# Editing an antibody against an archaeal cupin

The surface this antibody covers is made of several loops, the end of a strand and a helical stretch near the target's C-terminus. The target is a cupin type-2 domain-containing protein from unclassified Candidatus Bathyarchaeota, possibly just one domain of it. All structures here are computed rather than measured, and every outcome rests on a score for the modelled interface.

Target sequence: MKIVTRKDAKAFSTIPNVNNKILVSGEKQMFMLIELLPTAVIPLHGHMNEQIGVCLKGTVEFQTETGSVVVEENTAYVFMADEKHGCKPLSEGGATLLESFSPPRADYLAIVK

Starting heavy and light variable domains: VH: QVQLVQSGAEVKKPGSSVKVSCKASGGSLNDFGISWVRQAPGQGLEWMGWILAKYDRENYAQKFQGRVIITADESSNTAYMELNSLKSEDTAVYYCAKLDPLFLIYGFDDDPDYTDIWGQGTMVTVSS VL: DIVLTQTPLSLPVSLGDQASISCRSSQSLYKSKDNIQLHWYLQKPGQSPKLLIYKVSNRYSGVPDRFSGSGSGTDFTLKISRVEAEDLGVYFCSQEDLATPTTFGAGTKLELK

A model of the two together, with the target as the first chain:
């Protein structure tokens, strides 16, 4: 059993105003927090990892290839493998997402100690 | 425009160490990493490791683990590669190259900031 | 480690010929549809490698359109539609990833007959 608090989570940022915190990672899936500052923009992108998440705080707009979708607090979402998505917060204080990736994001794990 | 300038050629004896510098200008090592690659005379390219100074993170090729130390000095905007316990087969040109973690992670095709930047190379000759 | 196998290792040509170089990876380089980090470089004597093609098929800035790249998964090809004297040298494919060691093909020497 492995326990990681938000305080102890390994943090990094690649996209400006987007703060990532890796909570836990197993062999087949991982959990992380994505903290979006008010001006954050995650451009449209895809990856082989299936991505499931919930908006823990605030409101976000997800951009997809078929249009934009507003996701409010306590709303869950899934992006399948290679499904393109982008994201920006709509709320004044930014937003916080809890996300799971399967398989784990090996690129993110390589950045943290 | 980012540029990478390496230290000059060195002649070393077996069992000694070499430390090659790679000074960046036109950009900060806080914004990109440095990858180290070597090439023995008449041979192909061999990756040694990288450093991402922003994240205080290094990674080394298994072949060089325990012999190579890659560091960065943010105040001088300079990366270093130190190779210990030199052997004659370590005779090579050593290159530093710009490493863009954002490009590797997301693969944006039309990123105007993506640039291919290599140092000029540093010849290290190991002979008795 | 991912092994990149280039063929041929030596490619004698006449100026004006079409040239084709193969790079095969020991495992899939797939991360997403738009993110396959397979690259092609040209190295001339006494110089550092110069990027020609990035992410399979994208020509780097300043690279003539006689150079093209293609491929998927494990099989990749660099083509030169009409070889010029400035194209002579050694061509390398590379794969790059934060999570695994970067590797290079052994090189293909493009030289006059």
């Amino acid at each position: 059993m492995k326990i990681v608090t938000r305080k102890d989570a390994k943090a990094f940022s690649t996209i400006p105003n987007v703060n990532n915190k890796i909570l836990v990672s197993g062999e087949k899936q991982m959990f992380m927090l994505i903290e979006l500052l008010p001006t954050a923009v995650i451009p449209l992108h895809g990856h082989m990892n299936e991505q499931i998440g919930v908006c823990l705080k605030g409101t976000v707009e997800f951009q997809t290839e078929t249009g934009s979708v507003v996701v409010e607090e306590n709303t869950a979402y899934v992006f399948m493998a290679d499904e393109k998505h982008g994201c920006k917060p709509l709320s004044e204080g930014g937003a916080t997402l809890l996300e799971s990736f399967s398989p784990p994001r090996a690129d993110y794990l390589a950045i943290v100690k | 425009q980012v540029q990478l300038v390496q230290s000059g050629a060195e002649v070393k004896k077996p069992g000694s160490s070499v430390k090659v510098s790679c000074k960046a200008s036109g950009g900060s090592l806080n914004d990109f990493g440095i990858s180290w690659v070597r090439q023995a005379p008449g041979q192909g390219l061999e990756w040694m490791g990288w450093i991402l100074a922003k994240y205080d993170r290094e990674n080394y090729a298994q072949k060089f683990q325990g012999r190579v130390i890659i560091t960065a000095d943010e105040s001088s905007n300079t990366a270093y590669m130190e190779l210990n316990s030199l052997k004659s087969e370590d005779t090579a040109v050593y290159y530093c190259a710009k490493l863009d973690p954002l490009f590797l992670i997301y693969g944006f095709d039309d990123d105007p900031d993506y640039t291919d930047i290599w140092g000029q190379g540093t010849m290290v000759t190991v002979s008795s | 480690d991912i092994v990149l196998t280039q063929t041929p290792l030596s490619l004698p040509v006449s100026l004006g010929d079409q040239a084709s170089i193969s790079c095969r990876s020991s495992q899939s380089l797939y991360k997403s549809k738009d993110n396959i980090q397979l690259h092609w470089y040209l190295q001339k004597p006494g110089q550092s490698p110069k990027l020609l093609i990035y992410k399979v098929s994208n020509r780097y800035s300043g690279v003539p359109d006689r150079f093209s790249g293609s491929g998927s998964g494990t099989d990749f090809t660099l083509k030169i539609s009409r070889v010029e004297a400035e194209d002579l040298g050694v061509y390398f494919c590379s794969q790059e990833d934060l999570a695994t060691p970067t590797t290079f093909g052994a090189g293909t020497k493009l030289e006059l007959k």

Numbering is sequential along each chain. Each mutant is compared with the parent sequence, the best design up to that point.

## 1. What do heavy Y55S and I105Y do together?

Prediction: The mutant is far inferior by the score. In the parent sequence, heavy Tyr55 in CDR-H2 lies against target Phe12 and Ile111 and hydrogen bonds to the backbone of target Ser13. Heavy Ile105 in CDR-H3 rests on target Asp107 and Tyr108.

Serine removes a ring at one site while tyrosine adds one at the other. The mutant cannot be placed reliably on the target, and either edit could be responsible.

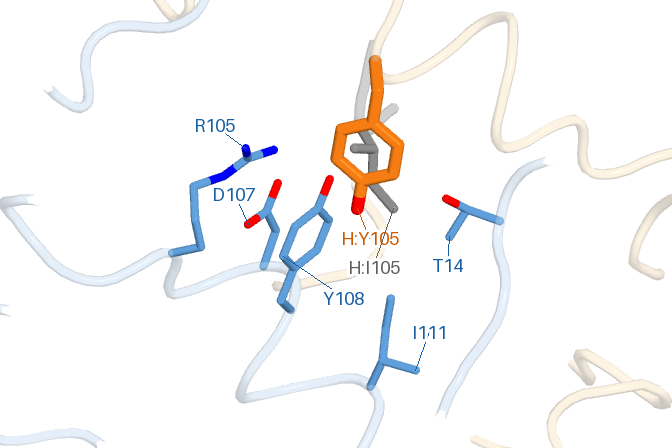
Heavy I105Y near target Asp107 and Tyr108, with the old side chain gray, the new one orange and target residues blue. Only one of the repeated predictions is pictured each time, with dashes for its possible hydrogen bonds; the text goes by what most predictions agree on, which may be fewer bonds.

## 2. How does heavy L102D fare with I105W?

Prediction: By the score, this pair is also far inferior. Heavy Leu102 in CDR-H3 normally sits against target Thr14. Aspartate brings a charge to that contact, and tryptophan needs much more room than isoleucine beside the target helix. Both are plausible costs, but the modelled binding mode is too uncertain to show which matters.

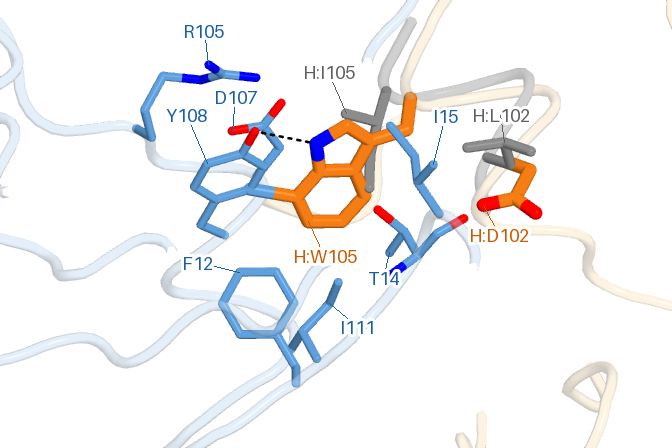
Heavy L102D and I105W with target Thr14, Ile15, Asp107 and Tyr108.

## 3. What happens with heavy F108N?

Prediction: This single edit leaves the design far inferior by the score. Heavy Phe108 in CDR-H3 packs against target Pro43, whereas asparagine finds no lasting contact. Aromatic rings pair well with proline, and a small polar amide probably cannot replace that surface.

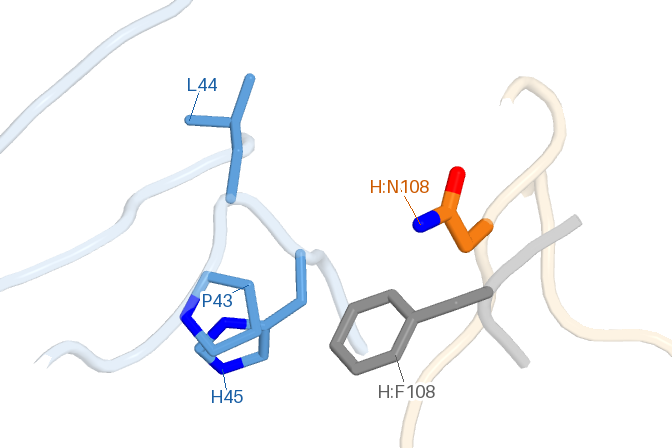
Heavy F108N beside target Pro43, Leu44 and His45.

## 4. What comes of light Y30V with K33S?

Prediction: The mutant is superior by the score and becomes the parent sequence. Both edits lie in CDR-L1. Light Tyr30 gives up its packing and hydrogen bond with target Asp82, and the valine only grazes target Met48.

Light Lys33 had hardly reached target Asp82. Serine hydrogen bonds to it through both backbone and side chain, and also bonds to target Lys84. Light Asp34 gains packing on target Lys84, while light Ser32 loses its packing on target His47. Smaller residues may let the loop settle against this charged patch, though the two edits' contributions cannot be separated.

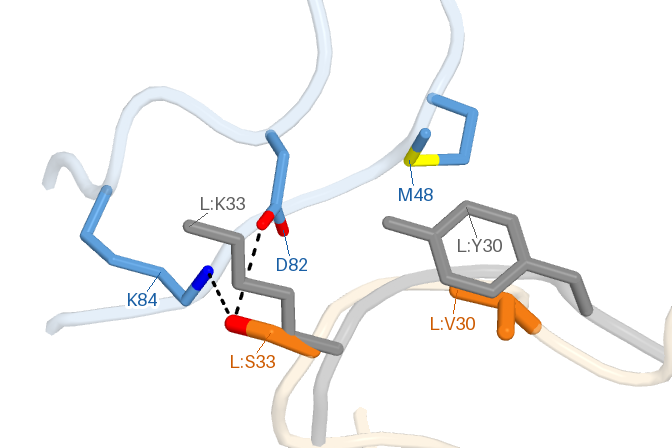
Light Y30V and K33S with target Met48, Asp82 and Lys84.

## 5. What does heavy Y55R do?

Prediction: The score rates this mutant far inferior. Like the tyrosine, arginine hydrogen bonds to the backbone of target Ser13 and packs on target Ile111. It is more flexible and carries a charge, but the retained contacts do not explain the drop.

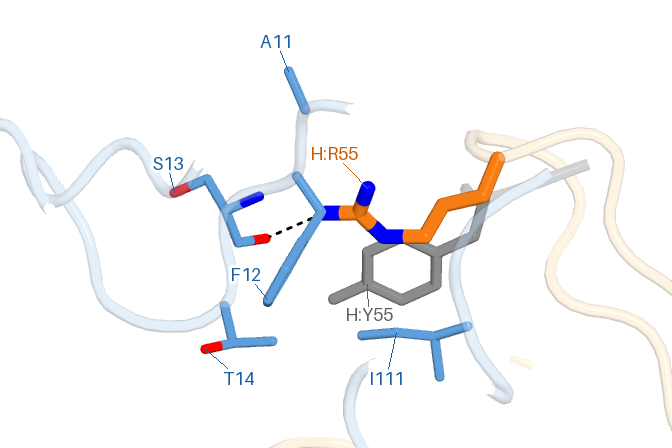
Heavy Y55R near target Phe12, Ser13 and Ile111.

## 6. How do heavy L102W and I105T compare with the parent sequence?

Prediction: They are far inferior by the score. Heavy Trp102 still meets target Thr14, and heavy Thr105 still meets target Asp107 and Tyr108. With the partners unchanged, the cause is unclear. Tryptophan's bulk or threonine's smaller nonpolar surface could each make a poorer fit.

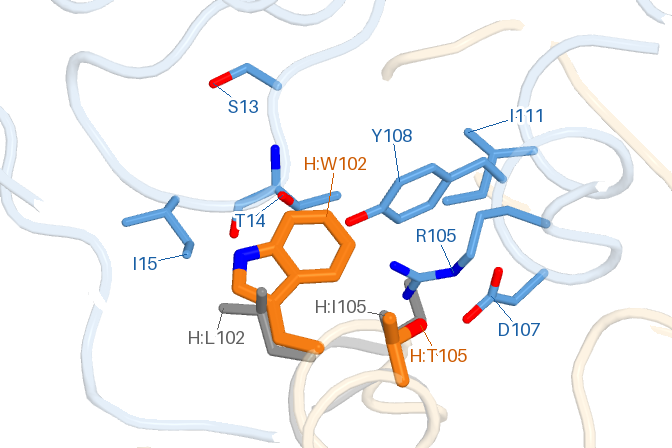
Heavy L102W and I105T with target Thr14, Asp107 and Tyr108.

## 7. What is the effect of heavy P101L?

Prediction: Leucine proves superior by the score, and this mutant is the new parent sequence. Heavy Pro101 in CDR-H3 has no consistent contact with the target, but leucine reaches target Thr14, which heavy Leu102 also touches. The added packing is a likely reason for the gain. Releasing proline's backbone constraint may help too.

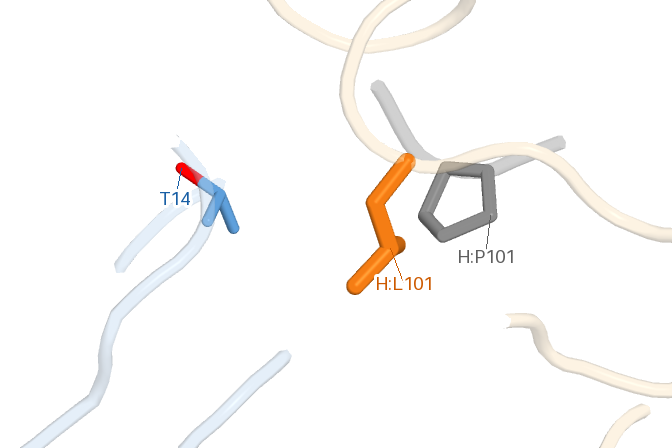
Heavy P101L beside target Thr14.

## 8. What follows from light L98Y?

Prediction: The result is far inferior by the score. Light Leu98 in CDR-L3 nestles against Asp107, Ala110 and Ile111 on the target helix. With tyrosine, no dependable arrangement of the complex emerges. Its long, rigid ring may not fit a space that suits leucine.

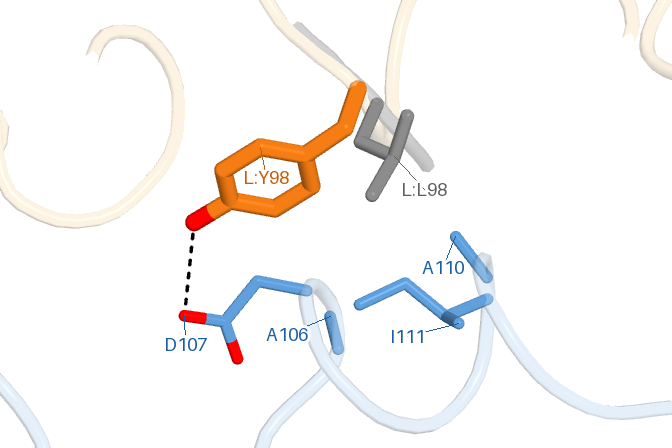
Light L98Y near target Ala106, Asp107, Ala110 and Ile111.

## 9. How does heavy R57H fare?

Prediction: The two are about level by the score, so the parent sequence stays. Heavy Arg57 in CDR-H2 hydrogen bonds to the backbone of target Ala110 and packs on target Ile111 and Lys113. Histidine bonds to the backbones of target Ala110 and Ile111 and packs on target Val112 and Lys113. Helix ends expose backbone carbonyls, so a hydrogen bond donor may matter more here than a full positive charge.

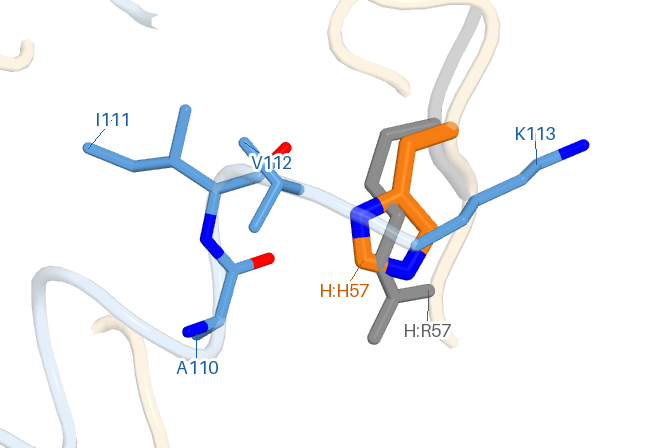
Heavy R57H with target Ala110, Ile111, Val112 and Lys113.

## 10. What do heavy R57L and light V30R do together?

Prediction: The combination is inferior by the score. Heavy Leu57 keeps the packing on target Ile111 but loses both the bond to target Ala110 and the contact with target Lys113. Light Arg30, unlike the valine, forms a salt bridge with target Asp82. Losing the donor at heavy 57 would be consistent with the histidine result, but the light edit could share the blame.

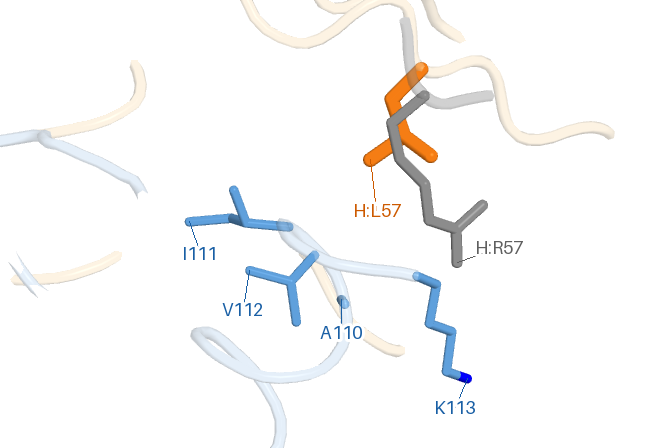
Heavy R57L with target Ala110, Ile111 and Lys113.

## 11. What happens when heavy L102Y accompanies F108V?

Prediction: By the score, the mutant is far inferior. In the current parent sequence, heavy Leu102 touches target Thr14 and Ile15, and heavy Phe108 covers target Ile15, Pro43 and His45. Tyrosine trades target Thr14 for Pro43, while valine makes no stable contact.

The neighbours shift as well. Heavy Ile105 moves from target Asp107 to Thr14 and Tyr108. Heavy Tyr106 picks up target Pro43 but loses its packing and hydrogen bond with target Tyr108. Given F108N, the missing phenylalanine is a reasonable suspect, although heavy Tyr102 may contribute.

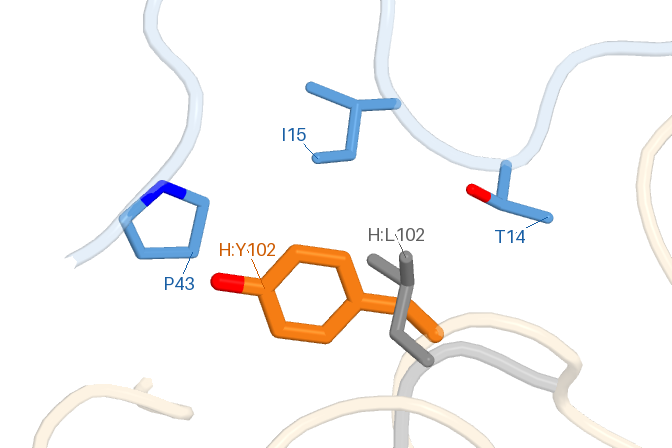
Heavy L102Y near target Thr14, Ile15 and Pro43.

## 12. What does heavy Y55R do in the current parent sequence?

Prediction: This time the score is roughly unchanged, and the edit is not kept. Arginine preserves the contacts with target Ser13 and Ile111 but not the packing on target Phe12. Heavy Tyr106 gains packing on target Thr14, while heavy Leu102 loses target Ile15 and light Leu98 loses target Ile111.

Only heavy P101L separates this mutant from mutant 5. Its extra packing may make the interface more tolerant, so an edit's cost can depend on its background.

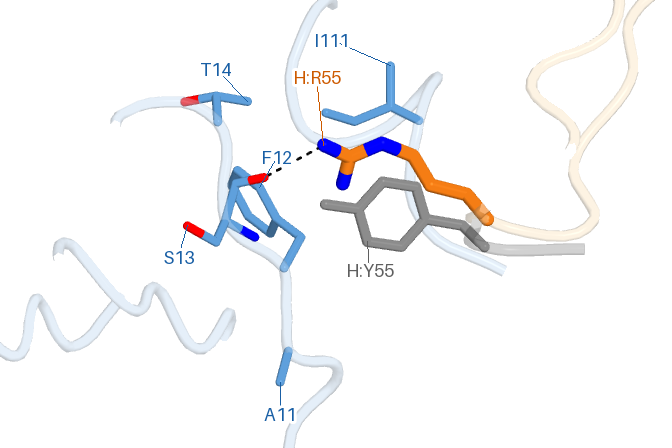
Heavy Y55R with target Phe12, Ser13, Thr14 and Ile111.

## 13. How does heavy L52I fare with L102T?

Prediction: The score marks this pair as inferior. At heavy 52 in CDR-H2, isoleucine packs on target Ile111 just as leucine does. Heavy Thr102 exchanges leucine's packing on target Thr14 and Ile15 for a hydrogen bond to the Thr14 backbone, and heavy Ile105 gains contact with target Tyr108. The bond may not repay the lost nonpolar contact, though neither edit is tested alone.

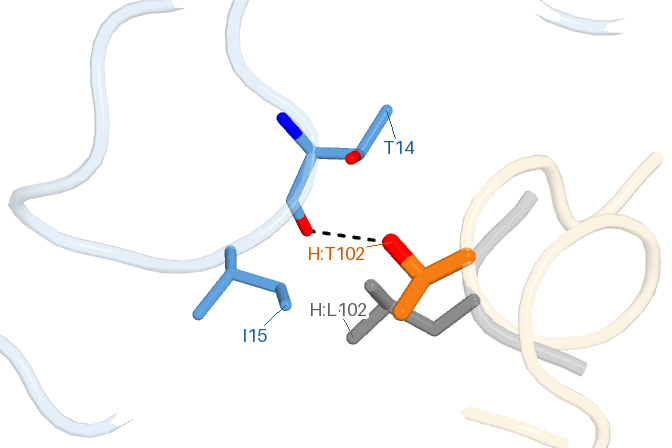
Heavy L102T beside target Thr14 and Ile15.

## 14. What is the effect of light K31R?

Prediction: Arginine and lysine are about equal by the score, and the lysine stays. This CDR-L1 position makes a backbone-to-backbone hydrogen bond with target Met48 in both designs. That bond does not use the side chain, which probably explains why a similar residue changes little.

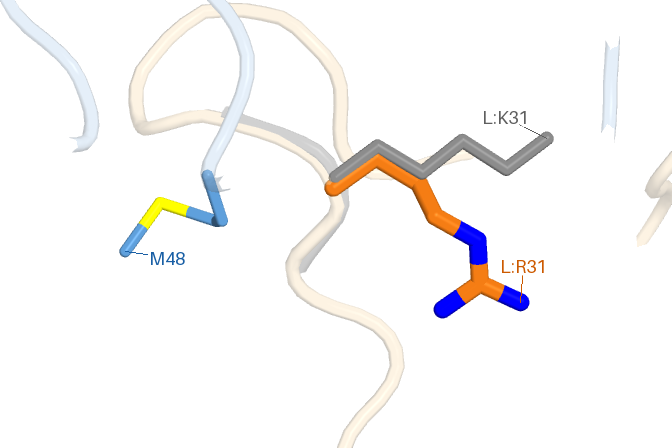
Light K31R beside target Met48.

## What the target wants

The best design overall is mutant 7, which carries light Y30V, light K33S and heavy P101L. It is far superior to the start by the score, and its interface is predicted with confidence.

Final sequence: VH: QVQLVQSGAEVKKPGSSVKVSCKASGGSLNDFGISWVRQAPGQGLEWMGWILAKYDRENYAQKFQGRVIITADESSNTAYMELNSLKSEDTAVYYCAKLDLLFLIYGFDDDPDYTDIWGQGTMVTVSS VL: DIVLTQTPLSLPVSLGDQASISCRSSQSLVKSSDNIQLHWYLQKPGQSPKLLIYKVSNRYSGVPDRFSGSGSGTDFTLKISRVEAEDLGVYFCSQEDLATPTTFGAGTKLELK

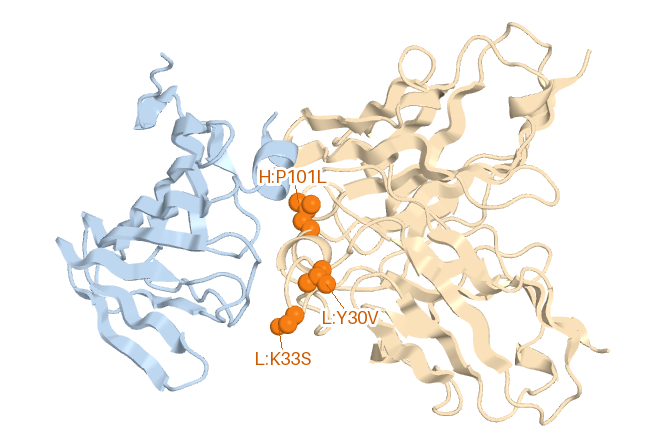
The final complex, with the target pale blue, the binder pale orange and side chains that differ from the start as orange spheres.

The predictions favor nonpolar packing from CDR-H3: leucines at heavy 101 and 102 around target Thr14, and phenylalanine at heavy 108 over target Ile15, Pro43 and His45. Heavy Tyr106, never edited, links this patch to target Tyr108.

Along the target helix, they favor light Leu98 and heavy Ile105, with a hydrogen bond donor such as arginine or histidine at heavy 57. Tyrosine is the safer choice at heavy 55, since arginine matches it in only one background. Near target Asp82 and Lys84, they favor light Val30 and Ser33 together, with the backbone of light 31 bonded to target Met48.

The clearest edits to avoid are those that remove the ring at heavy 108 or put tyrosine at light 98. Every mutant altering heavy 102 or 105 is also inferior by the score, although each carries a second edit, so the evidence for keeping those two residues is less direct.